Engineer: The surface this binder covers spans a helix, strands and adjoining loops of UPF0235 protein HZY74_05580, from Caulobacteraceae. The binder is a helical minibinder of 86 residues.

The target sequence is: MSDHARLHVRLTPGAAHDRIDGWDVDADGRDILKCRVRAKPIEGQANAALIALLSQALKVRKADVVIARGDQSRSKAVEVEGLSLDDIHSRLTDL

The starting binder is: SPEEDDRIAYILAMLIEMAEADPELQYEAFELHRIFRRGEYPDEREALRRLRSLLKGVFALKGEAEVLAAFSESDVALIRRVLAGQ

Predicted complex (target, then binder):
């Protein structure tokens, strides 16, 4: 399976719980997945927590989730291997 | 082993973001991620040599302490084994 998806994520670090908040739309009409993690935005901890949150929610390996852009930004470009974007919407709707 | 390949692929996935400021380094991280994620490398010694070189490059870019702080003690041990050539 060669499916691959590029996902735009808005991350809120330092939250009370790790949670996928749901979808939103930016000014350009692009879908954005809102996520929150307990981890603070230091030394890569928030990004590691985001990968764990997404891998658990999407039932993929952590190795299949790549934060490709947004190292020090709340706005992340995330690539997910093995799923299409439609697959991601479907799996997250089941939550 | 398949388990180590998965752990290395996860480490590489984290390194991709850390290398964002250096496009050539980030490209290498992407290429190695594909190799280890699939476990399809014709020359494991060369793949590990490239991984060691990538790790050193990311350490130079971000600082070793900052890079290692993002990983568990178990994954740090694996990183150090790779750097040592084991």
């Amino acid at each position: 399976m060669s499916d691959h998806a590029r996902l735009h994520v808005r991350l809120t670090p330092g939250a009370a719980h790790d949670r996928i908040d749901g979808w939103d739309v930016d000014a350009d009409g692009r879908d954005i997945l809102k996520c929150r993690v307990r981890a603070k935005p230091i030394e890569g901890q928030a990004n590691a927590a985001l990968i764990a949150l997404l891998s658990q929610a999407l039932k993929v390996r952590k190795a299949d989730v790549v934060i490709a852009r947004g190292d020090q930004s709340r706005s992340k470009a995330v690539e997910v291997e093995g799923l299409s974007l439609d697959d991601i919407h479907s799996r997250l709707t089941d939550l | 082993s398949p388990e180590e390949d998965d752990r290395i692929a996860y480490i590489l996935a984290m390194l991709i973001e850390m290398a964002e400021a250096d496009p050539e380094l980030q490209y290498e991280a992407f290429e190695l991620h594909r190799i280890f994620r699939r476990g399809e490398y014709p020359d494991e010694r060369e793949a590990l040599r490239r991984l060691r070189s990538l790790l050193k490059g990311v350490f130079a870019l971000k600082g070793e302490a900052e890079v290692l702080a993002a990983f568990s003690e178990s994954d740090v041990a694996l990183i150090r084994r790779v750097l040592a050539g084991q």

Analyst: Every structure and binding outcome here is a computational prediction, with no experimental measurement behind it. Each mutant is made from the best design so far, the template, and compared with it.

Engineer: Does A13Y with R37K in the binder strengthen or weaken the complex with the target?

Analyst: It is predicted to weaken it. Helix 1 gains a bulky ring, while helix 2 trades one positive side chain for another. Neither the start nor this mutant has a reliable placement on the target, so there are no contacts to compare.

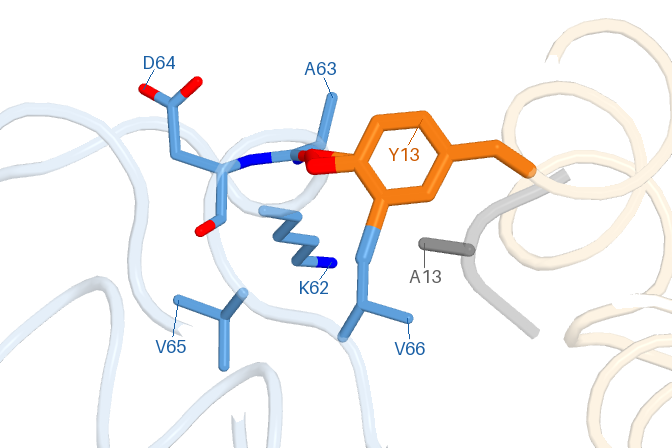
A13Y is shown with the old side chain in gray, the new one in orange, and target K62, A63, D64, V65 and V66 in blue. Only one of the repeated predictions is pictured each time, with dashes for its possible hydrogen bonds; the description keeps to bonds found in a majority of the models.

Engineer: What happens to binding if we go with M14E?

Analyst: Predicted binding gets weaker. A flexible hydrophobic side chain on helix 1 becomes an acid, which may be costly to bury, though the docking remains too uncertain to tell.

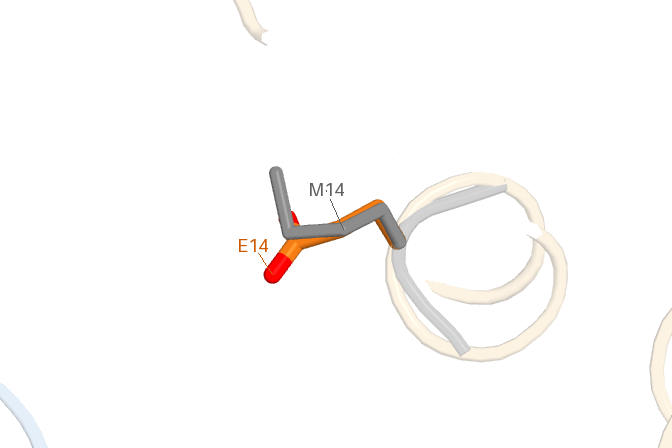
M14E is shown with the old binder laid onto the new pose and no target residue close enough to draw.

Engineer: How does Y10I alter the way the binder recognises the target?

Analyst: Modelled recognition worsens. Isoleucine keeps this helix 1 position hydrophobic but gives up the ring and hydroxyl. No dependable arrangement emerges to show which loss matters.

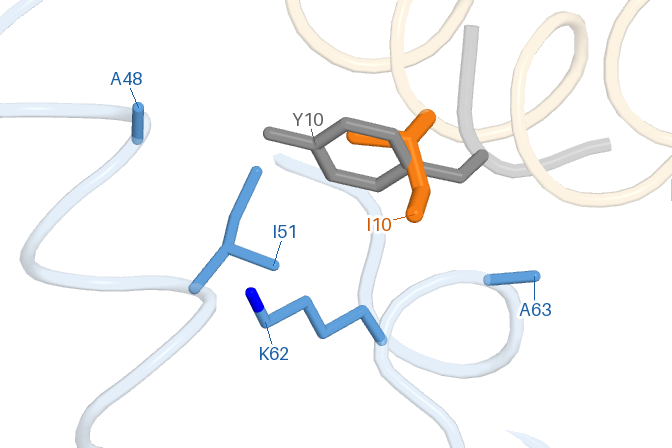
Y10I is shown with target A48, I51, K62 and A63.

Engineer: For binding to the target, is the R37Y mutant an upgrade or a downgrade?

Analyst: A predicted downgrade. Helix 2 exchanges a positive charge for an aromatic ring. The charge may be useful, but the binder's position is still unresolved.

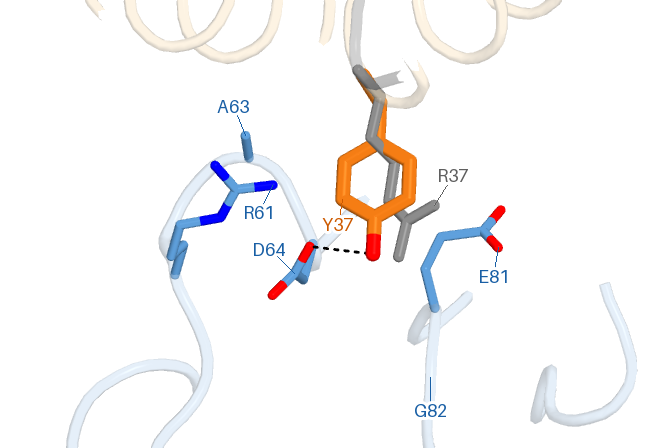
R37Y is shown with target R61, A63, D64, E81 and G82.

Engineer: Does Y10L strengthen or weaken the complex?

Analyst: It weakens the computed complex, again without a trustworthy pose. Leucine suits a helix better than isoleucine does, yet both rank below tyrosine, suggesting that position 10 needs more than hydrophobicity.

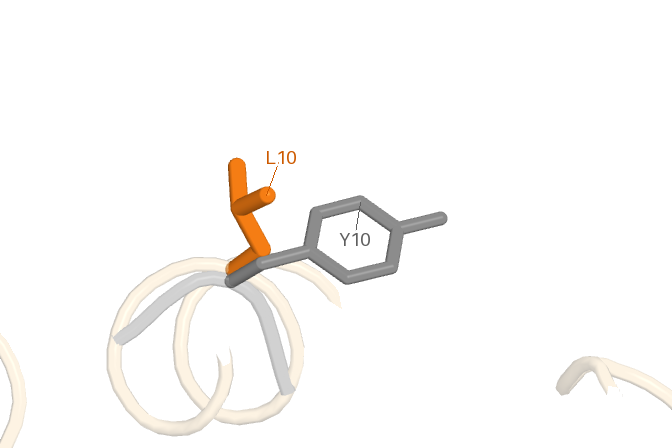
Y10L is shown with the old binder superimposed on the new pose and no target residue within drawing range.

Engineer: What happens to binding with A13E and I16A together?

Analyst: It is expected to get weaker. Helix 1 gains an acid and loses hydrophobic bulk. With both changed at once and the docking unsettled, neither can be singled out.

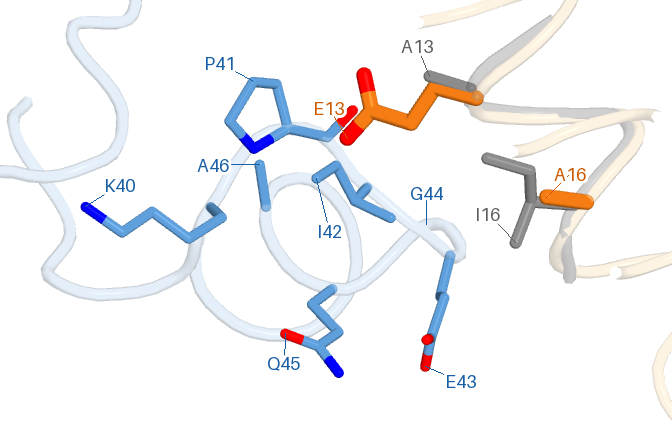
A13E and I16A are shown with target K40 through A46, the old binder laid onto the new pose.

Engineer: How does D6S alter recognition?

Analyst: Recognition worsens in the prediction. A small hydroxyl side chain replaces an acid on helix 1, and the binder still has no clear seat. Simply removing this charge does not appear to help.

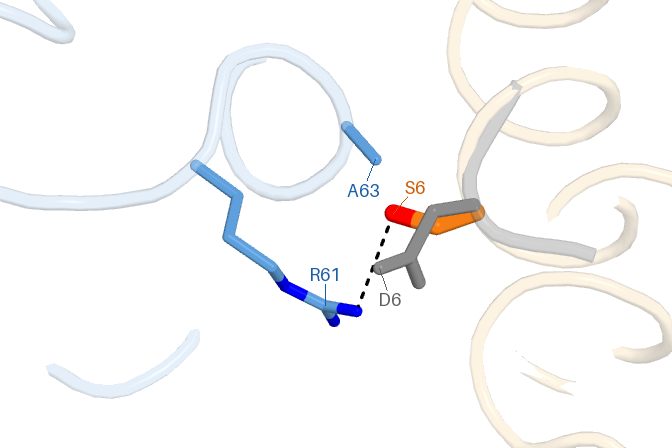
D6S is shown with target R61 and A63.

Engineer: Is I16W with R37Y an upgrade or a downgrade?

Analyst: A computed downgrade. Helices 1 and 2 each gain a large ring, and no credible pose results. R37Y ranks worse alone too, so this says little about tryptophan at 16.

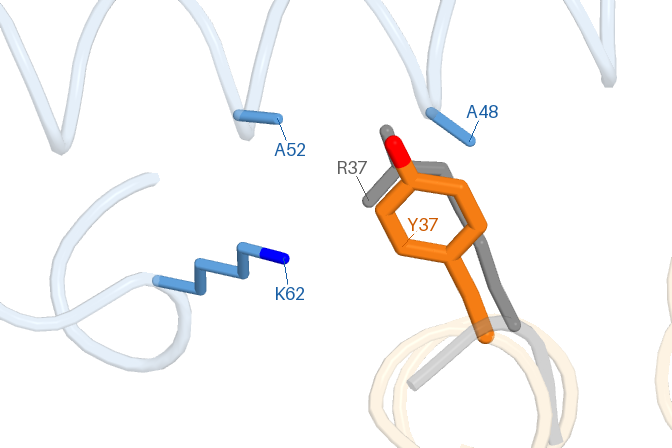
R37Y is shown with target A48, A52 and K62, the old binder overlaid on the new pose.

Engineer: Does D6L strengthen or weaken the complex?

Analyst: The prediction is that it weakens it. A hydrophobic replacement for the acid also leaves the placement uncertain, so contacts offer no explanation. The starting design remains the template.

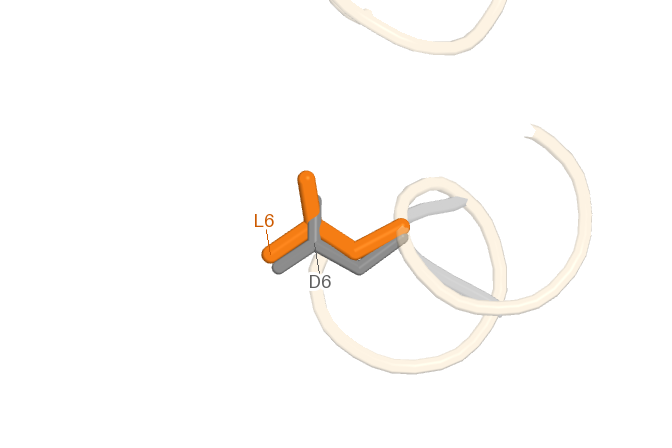
D6L is shown with the old binder laid onto the new pose and no target residue near enough to include.

Engineer: What happens to binding if we go with D6N?

Analyst: Predicted binding improves, and D6N enters the template. The binder now takes a defined position, with its N6 resting against target R61 and hydrogen bonding to it. Since serine and leucine also remove the charge, the amide itself probably matters. The contacts don't explain why aspartate, normally a good partner for arginine, does less well.

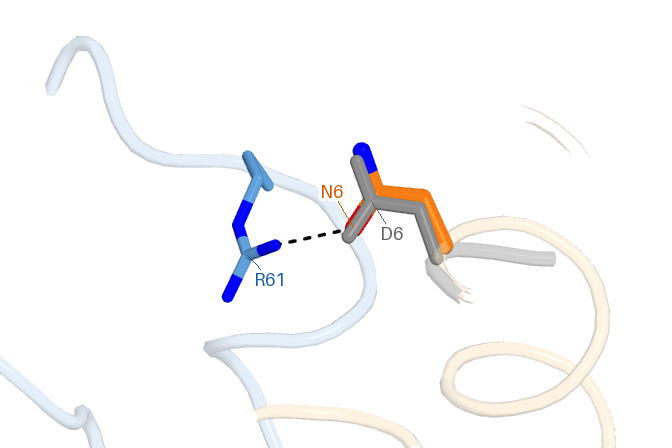
D6N is shown with target R61.

Engineer: How does K62Q in the binder alter recognition?

Analyst: Modelled recognition worsens sharply. In the template, binder K62 on helix 3 only grazes target Q72, yet with glutamine the binder loses its defined placement. So slight a contact doesn't account for the drop, though the positive charge may matter beside a target loop that includes D71.

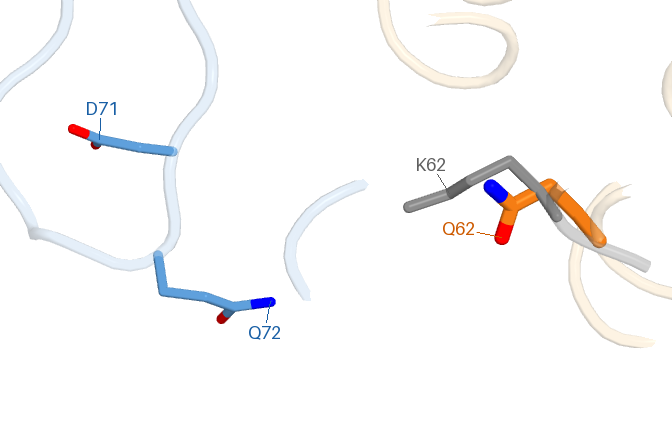
Binder K62Q is shown with target D71 and Q72.

Engineer: Is R37K alone an upgrade or a downgrade?

Analyst: A large predicted downgrade. Binder R37 forms a salt bridge with target D64 and lies against E81, despite the like charge of target R61 nearby. With lysine, the docking becomes unreliable. Charge is conserved, so arginine's reach and its broad, hydrogen-bonding guanidinium group are probably what this site favors.

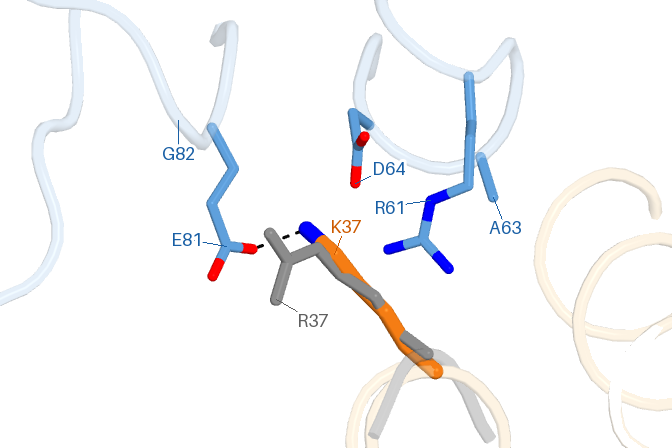
R37K is shown with target R61, A63, D64, E81 and G82.

Engineer: Does E17Q with E20L strengthen or weaken the complex?

Analyst: It does neither in the prediction, so the template stays. On helix 1, Q17 keeps the hydrogen bond to target N47 and the contact with I67, while removing a negative charge near target E43. Binder E20 lies against target R69 and hydrogen bonds to the D71 backbone, whereas L20 merely brushes G70 and D71. A gain and a loss may cancel, but neither is isolated.

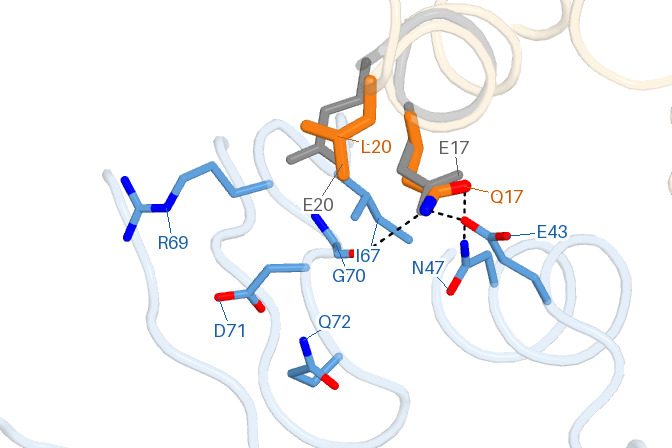
E17Q and E20L are shown with target E43, N47, I67 and R69 through Q72.

Engineer: What happens to binding with E17S?

Analyst: Predicted binding improves greatly, and E17S joins the template. Serine gives up the hydrogen bond to target N47, but sheds the like charge near E43, keeps the I67 contact, and touches and hydrogen bonds to D71. Elsewhere, binder F30 gains contact with target V66, while binder N6 and Y10 lose their packing against R61 and I51, respectively. The mutant carrying Q17 also removes the charge, without a net gain, so serine's small size and new bond may be important, although E20L clouds that comparison.

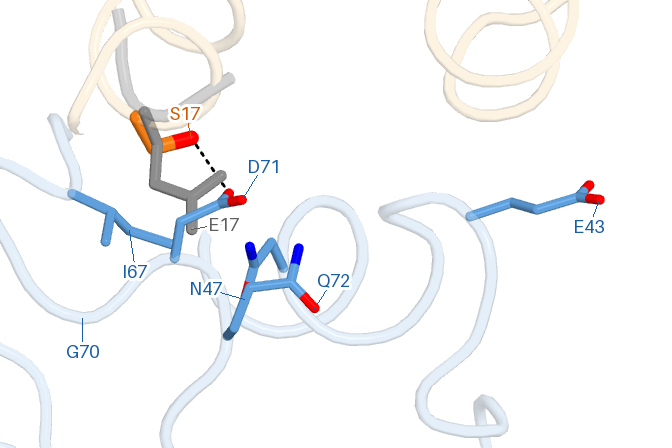
E17S is shown with target E43, N47, I67, G70, D71 and Q72.

Engineer: How does K62R in the binder alter recognition?

Analyst: Computed recognition is essentially unchanged, and lysine stays. In this template binder K62 forms a salt bridge with target D71, and arginine does the same. Together with the glutamine result, this suggests that positive charge matters here more than shape.

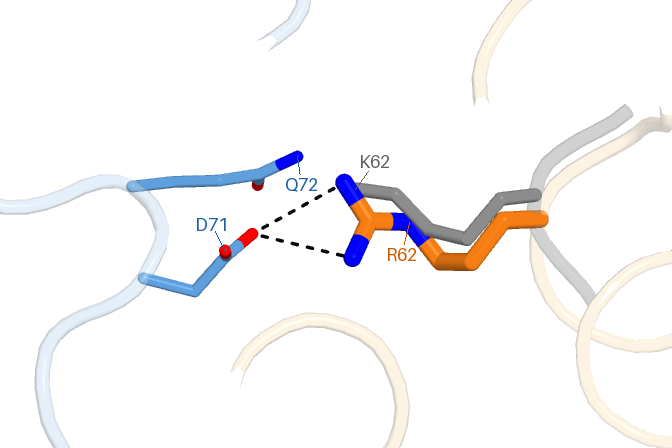
Binder K62R is shown with target D71 and Q72.

Engineer: Is N6Q an upgrade or a downgrade?

Analyst: Neither; it is a predicted sideways move, and N6 stays. Asparagine hydrogen bonds to target R61, while the longer glutamine leans against it instead. Either amide seems acceptable, so that particular hydrogen bond may be dispensable.

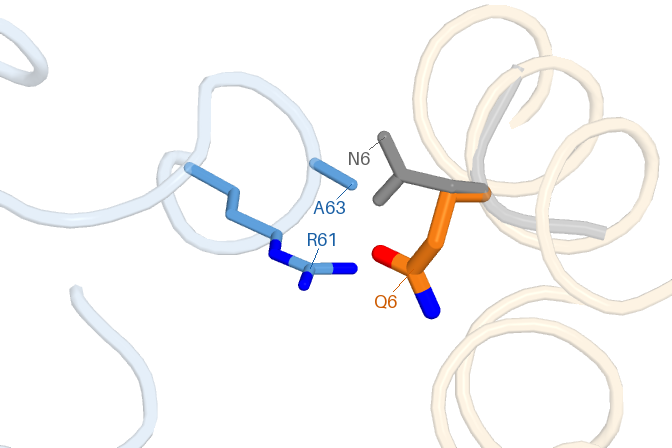
N6Q is shown with target R61 and A63.

Engineer: Does S17I with R37D strengthen or weaken the complex?

Analyst: It greatly weakens the modelled complex, which no longer has a dependable arrangement. Isoleucine cannot make serine's hydrogen bond to target D71, and aspartate puts a negative charge where arginine meets target D64 and E81. Both are plausible harms, but their shares can't be separated.

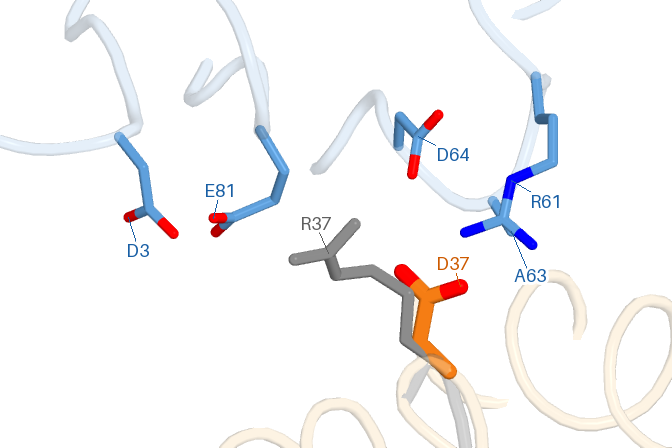
R37D is shown with target D3, R61, A63, D64 and E81, the mutant laid onto the earlier design's pose.

Engineer: What happens to binding if we go with M18R and F30V?

Analyst: Nothing really; predicted binding is roughly unchanged, and neither is kept. On helix 1, R18 turns methionine's faint contact with target D71 into a salt bridge. On helix 2, F30 covers target V66 and A68, whereas the smaller valine makes no lasting contact. The new charge pair may offset the lost packing.

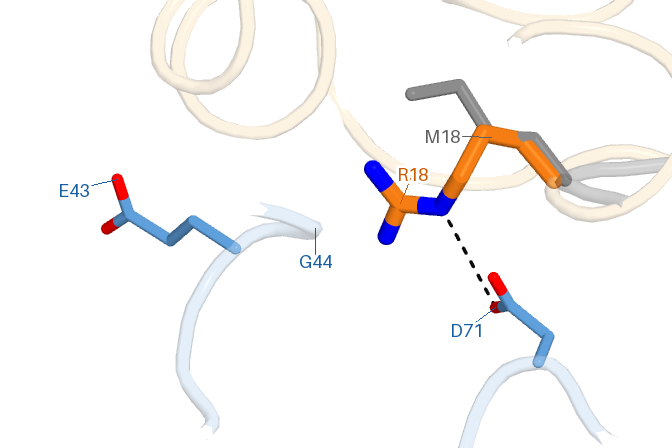
M18R is shown with target E43, G44 and D71.

Engineer: How does E4R with E66S alter recognition?

Analyst: Predicted recognition improves, and both are carried forward. Position 4 on helix 1 has no persistent target contact with either side chain. On helix 4, E66 presses against target E43, while S66 hardly reaches it, and binder Y10 regains its contact with target I51. Removing an acid from beside another acid may help, as may the less negative overall charge, but neither substitution can take the credit alone.

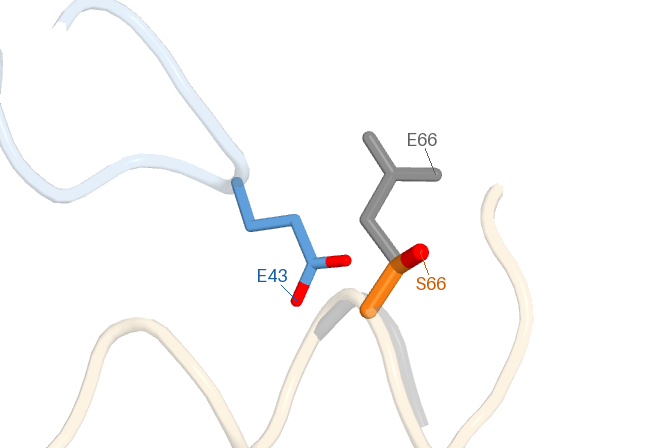
E66S is shown with target E43.

Engineer: Which design ranks best overall?

Analyst: The one carrying E4R, D6N, E17S and E66S. It ranks far above the start, and its interface is predicted with confidence.

Its sequence is: SPERDNRIAYILAMLISMAEADPELQYEAFELHRIFRRGEYPDEREALRRLRSLLKGVFALKGEASVLAAFSESDVALIRRVLAGQ

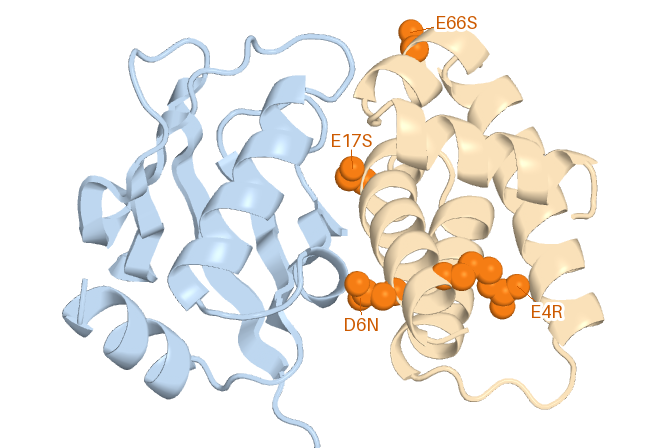
The whole final complex is shown with the target in pale blue, the binder in pale orange, and the side chains that differ from the start as orange spheres.

Engineer: What does this target want from a binder?

Analyst: The predictions favor hydrophobic cover over two patches. Binder Y10 and M14 meet the target helix around I51, with Y10 also reaching target K62 and A63. Binder I16, F30 and H33 gather on target V66 in the strand, while binder Q26 and H33 hydrogen bond to the target backbone at A68 and A63, respectively.

Around those patches, they favor an amide at binder position 6 beside target R61, and arginine at 37 for target D64. At the target loop around D71, they favor a small hydroxyl side chain at binder position 17 and either lysine or arginine at 62, with binder E20 bonding to the loop's backbone. Near target E43 and G44, the best design presents small neutral residues: S66, A69 and A70.

The predictions argue against replacing binder R37, even with lysine, or neutralising binder K62, and probably against placing acids near target E43. Aspartate, serine or leucine at 6, isoleucine or leucine at 10, and glutamate at 14 are also disfavored, though those comparisons involve designs whose placement on the target is uncertain.